# Point mutations in a minibinder against Rpo11

The starting design is a 68-residue minibinder that lays two helices and a short C-terminal strand against the DNA-directed RNA polymerase subunit Rpo11 from Nitrososphaerota.

Target sequence: MNKMEIKIDKQDNRATLEITDEDLAIGYILRKELLENNEVVFAGAVKPHPLVNNFKVQVETKKKDAMAQIITSSNNAVQTSNEIFEKFSKSLKK

Starting design: SKEREELKAIIEEAKDFFEPDVELPENLTDDELYELKEERIKLARDAKARFLKLAEADGDGSANITDN

Predicted complex (target, then binder):
């Protein structure tokens, strides 16, 4: 059906992702990975309008690399998601 | 019923990853456990796909990352 749309507004040490038509859980996952990153000063996931199917992830980093840190955190989220998938695949083979 | 307990533990781990503010019921039926498993597998696959797109994207502030 409709694909996830992401608007990226980046400015040096800050980046805002506006994500449309996607589960807010994606934002929480990204925020969790970003907050574990020592280069990240601030990370938040906000849903500005509960009736609109969009949300924002905001990141501020110590250096002028906010998007690079988002990419790093996204790769970490890929790893965690894959680990969960594999655990489910193994748990009920019988 | 070690398989049931193992499945329940993995569902709890997935819940903490996807929905940290929600607690799972204590006495789930087998049907409910399988439904949660399938839901969590779908969420994990979708999250992986979405974050792979993010990791590959290099937008300049207004890029759409829906299909690369």
């Amino acid at each position: 059906m409709n694909k996830m749309e992401i608007k990226i507004d980046k400015q040096d040490n800050r980046a805002t992702l506006e994500i449309t038509d996607e589960d807010l859980a994606i934002g929480y996952i990204l925020r969790k990975e970003l907050l574990e990153n020592n280069e990240v000063v601030f990370a938040g996931a906000v849903k500005p309008h509960p009736l609109v199917n969009n949300f924002k992830v905001q990141v501020e980093t110590k250096k002028k690399d906010a998007m690079a840190q988002i990419i790093t955190s996204s790769n970490n989220a890929v790893q965690t998601s894959n680990e969960i998938f594999e655990k489910f695949s193994k748990s009920l083979k019988k | 019923s070690k398989e049931r307990e193992e499945l329940k533990a993995i569902i709890e781990e997935a819940k903490d990853f996807f929905e940290p503010d929600v607690e799972l019921p204590e006495n789930l039926t087998d049907d409910e456990l399988y439904e949660l498993k399938e839901e969590r597998i779908k969420l994990a696959r979708d999250a992986k796909a979405r974050f792979l797109k993010l990791a590959e994207a290099d937008g300049d502030g207004s890029a759409n990352i829906t299909d690369n």

Both binder helices meet the target helix that carries V78, N82, I84, F85 and F88. The end of helix 2 and the strand reach the target's N-terminal region around I6 and I8. All structures and binding outcomes here are computed predictions, not measurements. Each mutant is made from the best design so far, the baseline, and compared with it.

## D67N

Binder D67, in the strand, rests against target K3. Modelled in complex with the target, the D67N mutant seems no different as a binder, and the baseline stays. N67 only grazes target M1 and N2, and binder A44 loses contact with target S81. The negative charge appears dispensable.

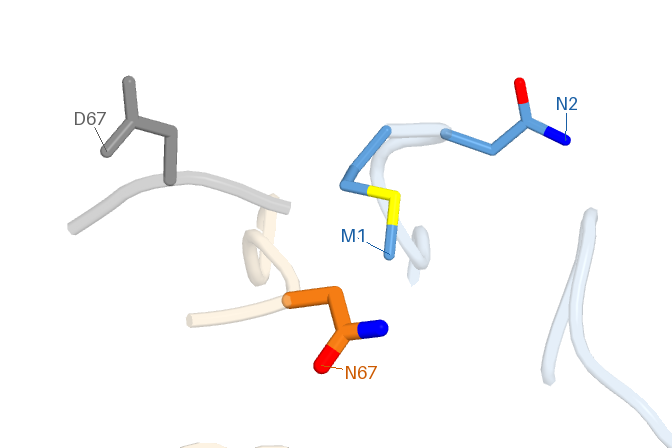
D67N near target M1 and N2, with the old binder laid onto the new pose, the old side chain gray, the new one orange and target residues blue. Each close-up shows one of several predicted models, with close polar atoms joined by dashes; the text goes by what most predictions agree on, which may be fewer bonds.

## F51L

Binder F51, in helix 2, sits among target I26, I29, L30, S74 and A77. F51L is predicted to make binding neither stronger nor weaker and is not kept. Leucine retains only target S74, while binder E13 gains target I84 and binder D16 forms a backbone hydrogen bond to target K32. These gains may offset the lost packing.

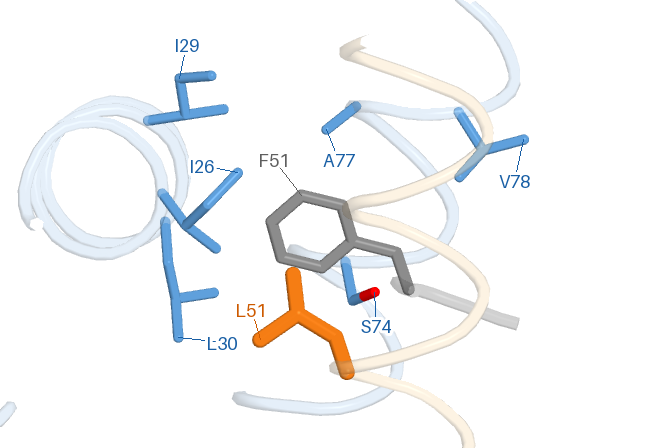
F51L among target I26, I29, L30, S74, A77 and V78.

## K48Q

Binder K48, in helix 2, lies against target V78 and N82 and hydrogen-bonds to the latter. If tested, K48Q should come out behind the baseline. The mutant has no reliable pose, so the cause is uncertain, but the shorter, neutral glutamine may lack the reach or charge that suits this site.

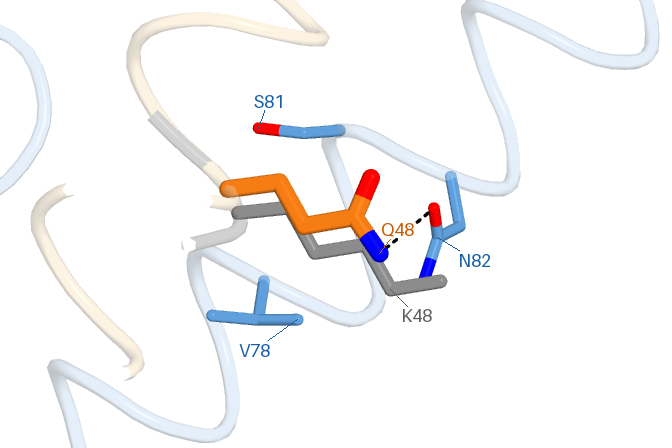
K48Q beside target V78, S81 and N82.

## L54R

Binder L54, late in helix 2, touches target I6 and S74. In the model, L54R appears to be a weaker binder and is set aside. The complex cannot be placed with confidence. A plausible cost is that of bringing a long, charged side chain into largely nonpolar surroundings.

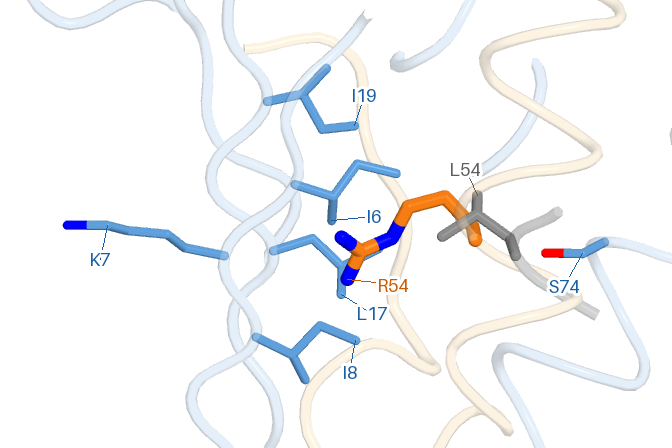
L54R laid onto the earlier design's pose, near target I6, I8, L17, I19 and S74.

## L7P

Binder L7, in helix 1, contacts target F88 and L92. L7P is predicted to weaken binding, so leucine stays. No dependable pose emerges. Proline lacks the amide hydrogen that helical hydrogen bonding needs, so it may distort helix 1 as well as remove leucine's packing.

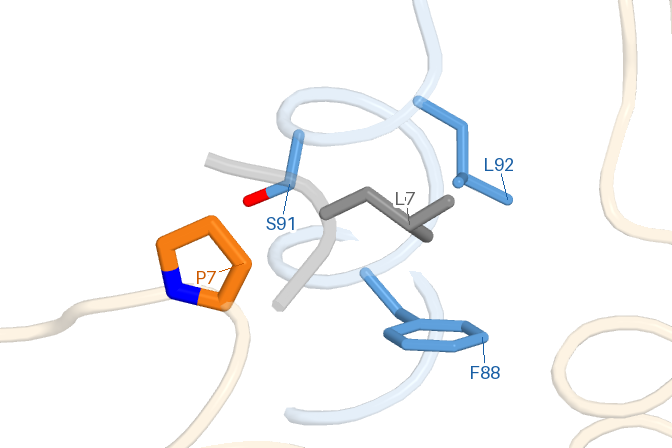
L7P beside target F88, S91 and L92.

## T66Y

Binder T66, in the strand, lies against target K3 and E5. In a test, T66Y should finish level with the baseline, which is retained. The mutant's placement is uncertain, so contacts cannot explain why the larger ring is tolerated.

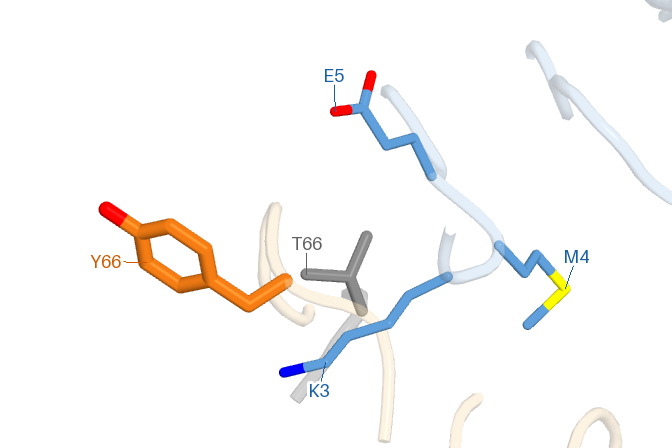
T66Y laid onto the earlier design's pose, near target K3, M4 and E5.

## K48R

K48R keeps the positive charge of the binder lysine that meets target V78 and N82. The modelled mutant seems to bind more weakly and is dropped. It gives no trustworthy pose. Since glutamine also falls behind, neither charge nor hydrogen bonding alone seems sufficient, and lysine's slender shape may matter.

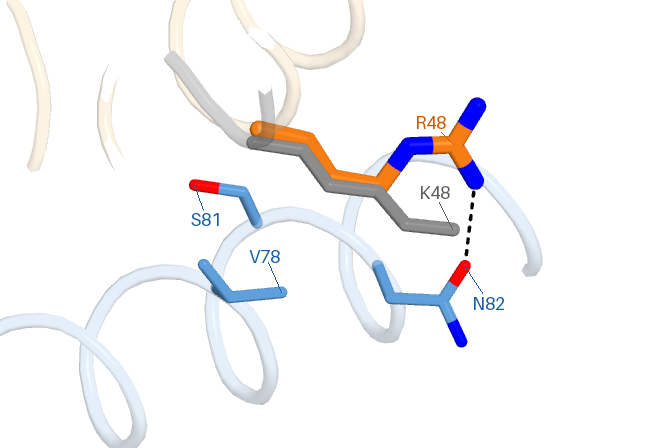
K48R beside target V78, S81 and N82.

## N64I

Binder N64, in the strand, only brushes target I6 and K7. N64I is expected to leave binding strength about the same and is not carried forward. I64 contacts target E5 and forms a backbone hydrogen bond with target I6, while binder I65 loses its packing there. The exchange may simply balance out.

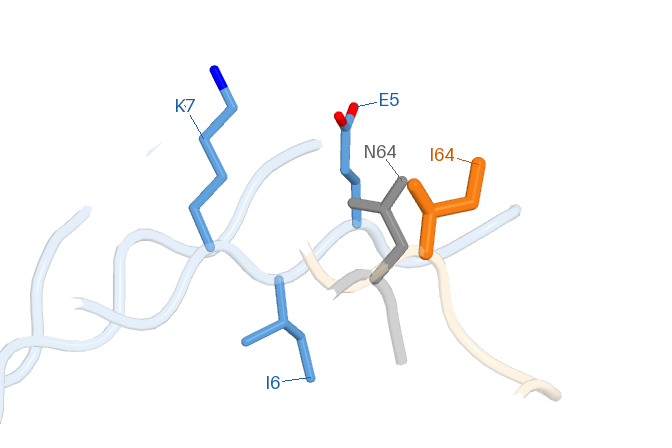
N64I alongside target E5, I6 and K7.

## F51I

F51I replaces the binder ring lodged among target I26, I29, L30, S74 and A77. If tested, it should trail the baseline. There is no convincing pose to inspect. Leucine is the same size and is tolerated, so the likelier problem is isoleucine's branching next to the backbone, which may suit the helix or the pocket less well.

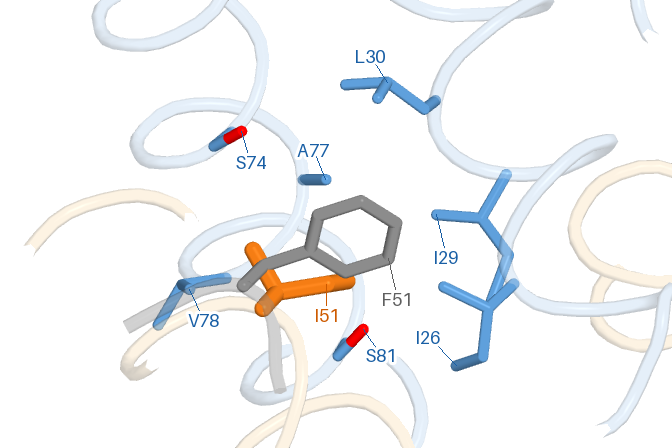
F51I among target I26, I29, L30, S74, A77, V78 and S81.

## L54Y

L54Y puts an aromatic ring where the binder's leucine meets target I6 and S74. Modelled with the target, this mutant looks like a weaker binder, and the baseline stands. Its pose is unresolved. Tyrosine and arginine are both larger and more polar than leucine, suggesting that the site prefers a compact hydrophobic residue.

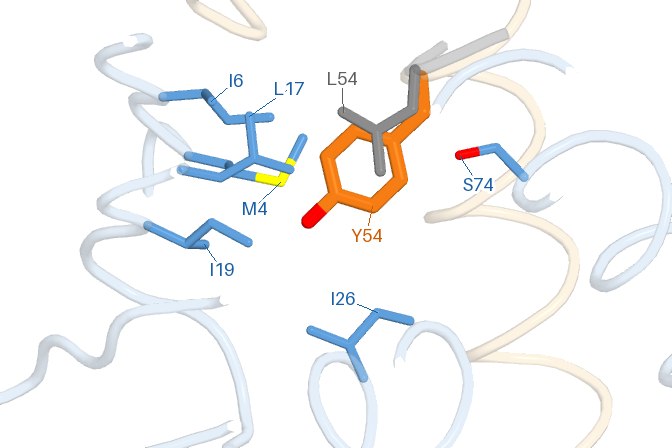
L54Y near target M4, I6, L17, I19, I26 and S74.

## I41S

Binder I41, in helix 2, presses against target F85 and F88. I41S is predicted to make binding far stronger and becomes the baseline.

Serine keeps only target F88. Binder E13, F51 and K53 gain contacts with target I84, V78 and M4, respectively, while binder A44 loses target S81 and binder F51 loses target S74. Isoleucine may crowd the target's aromatic rings, with the smaller residue letting the helices settle more favorably.

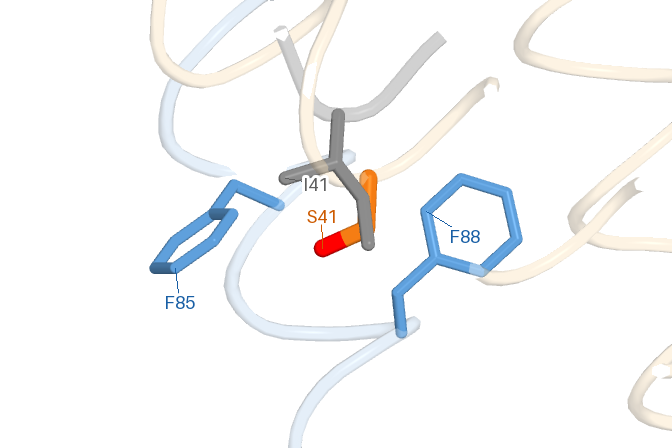
I41S beside target F85 and F88.

## R40Y

Binder R40, in helix 2, leans on target F88. If tested, R40Y should come out ahead of the baseline, and it is carried forward with I41S. Tyrosine also contacts target F88, and its ring may match that aromatic surface better. Binder D31 gains a salt bridge with target K94 and binder K37 a hydrogen bond to target S91, while binder E13 stops packing against target K87.

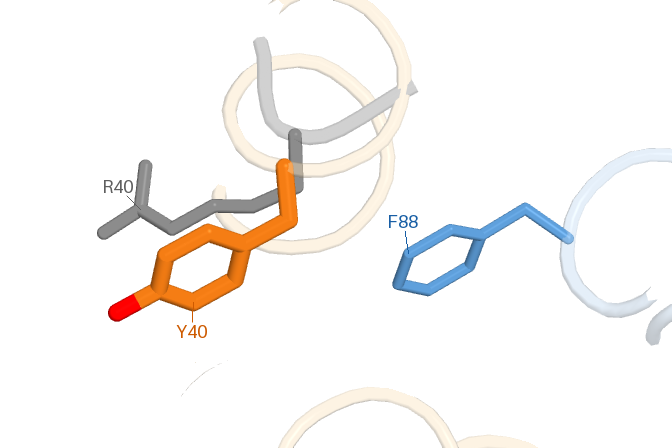
R40Y beside target F88.

## F17Y

Binder F17, in helix 1, now contacts target I29, A77, T80 and I84. The modelled F17Y mutant seems to bind about as well and is not kept. Tyrosine hydrogen-bonds to target E33 but loses A77, while binder E13 and F18 gain target K87 and S81, respectively. The new bond may only repay the cost of taking the hydroxyl out of water.

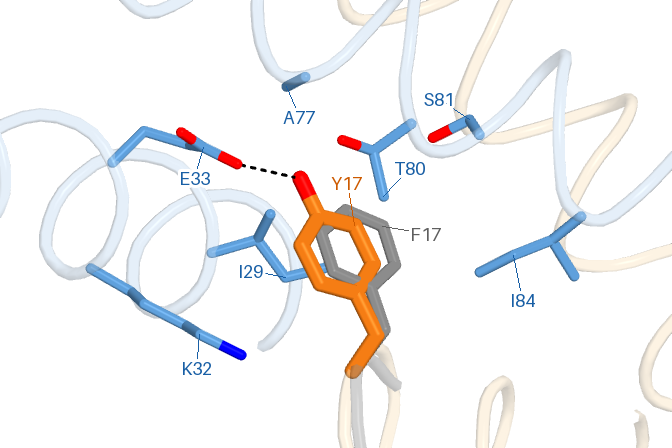
F17Y among target I29, E33, A77, T80 and I84.

## A63G

Binder A63, in the loop before the strand, has only glancing contact with target I6. A63G leaves predicted binding essentially unchanged, so alanine stays. Glycine skims target I6, K7 and I8, which suggests that the methyl group contributes little in this baseline.

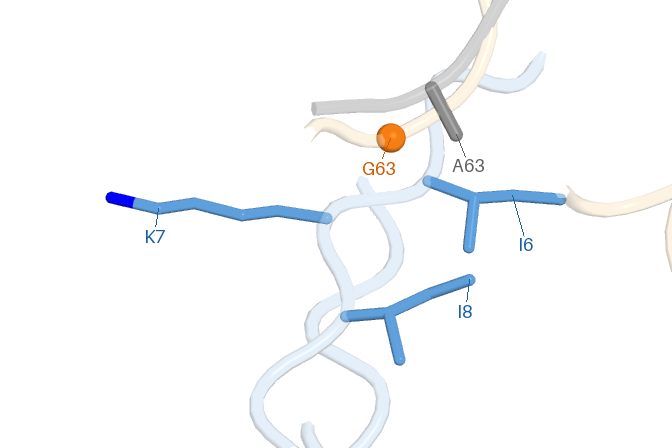
A63G near target I6, K7 and I8.

## K37Q

Binder K37, in helix 2, touches target F88 and hydrogen-bonds to target S91 and the backbones of F88 and L92. K37Q is expected to fall behind the baseline if tested.

Glutamine packs against target F88 and L92 but keeps only the hydrogen bond to the F88 backbone. Binder E3, D31 and Y34 lose their contacts with target L92, K94 and K93, respectively, though binder E13 regains packing with target K87. Lysine's positive charge probably suits the exposed carbonyls at the end of the target helix.

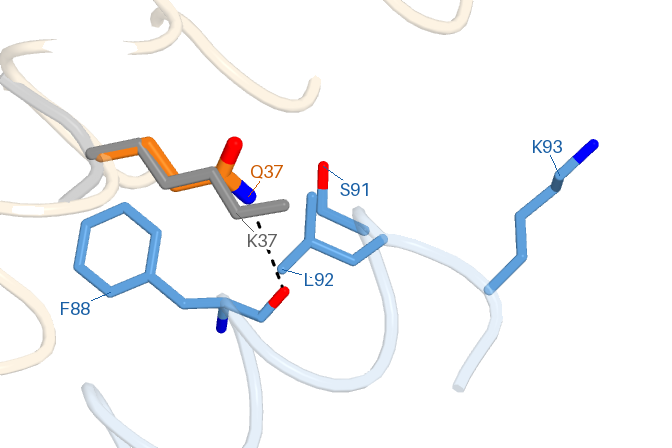
K37Q beside target F88, S91, L92 and K93.

## R45K

Binder R45, in helix 2, rests on target F85. In the modelled complex, R45K seems no different as a binder and is not adopted. Lysine makes the same contact, so either long, basic side chain can apparently cover this ring.

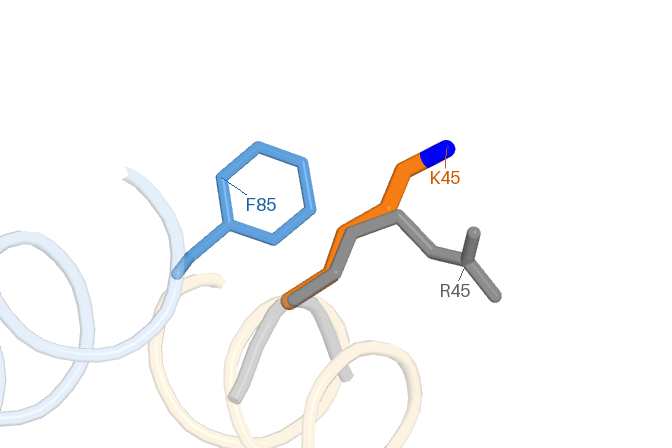
R45K beside target F85.

## D58I

Binder D58, at the end of helix 2, forms a salt bridge with target K10. D58I is predicted to strengthen binding and joins the baseline.

Isoleucine trades the bridge for packing against target I8 and I71. Binder A63 gains target I8, and binder I65 and N68 engage target K10, the latter through a backbone hydrogen bond. Binder D31 loses its bridge to target K94, and binder R50 and L52 stop packing against target E22 and V78, respectively. Covering a nonpolar patch, together with closer strand pairing, probably outweighs these losses.

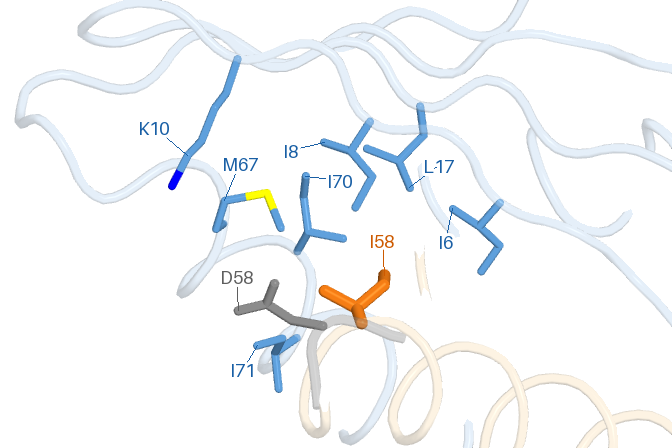
D58I among target I6, I8, K10, L17, M67, I70 and I71.

## R40Y+I41S+D58I

The best design overall carries R40Y+I41S+D58I. It has a confidently modelled interface and is predicted to bind far better than the starting design.

Final design: SKEREELKAIIEEAKDFFEPDVELPENLTDDELYELKEEYSKLARDAKARFLKLAEAIGDGSANITDN

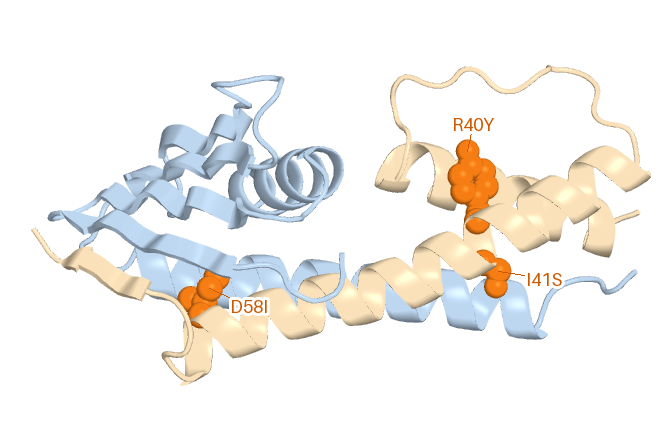
The whole final complex, with the target pale blue, the binder pale orange and the side chains of R40Y+I41S+D58I as orange spheres.

## What the target wants from a binder

The predictions favor surrounding target F88 without crowding it. Binder L7, I10, I11 and A14 provide nonpolar contacts from helix 1, while helix 2 does best with an aromatic ring at 40 and a small residue at 41, where serine gives the largest gain. Lysine is favored at binder 37, by the end of the target helix, and at binder 48, facing target N82.

Farther along, the predictions favor hydrophobic side chains of suitable shape: phenylalanine or leucine at binder 51, leucine at 54, and isoleucine at 58 against target I8 and I71. Binder F17 and F18 cover target I29 and I84. The binder's tail pairs with target I6, I8 and K10 through its backbone, and the side-chain swaps tried there on earlier baselines make little difference.

The predictions disfavor proline at binder 7, isoleucine at 41 or 51, and large polar residues at 54. They also disfavor glutamine at 37 or 48, and even the charge-preserving arginine at 48.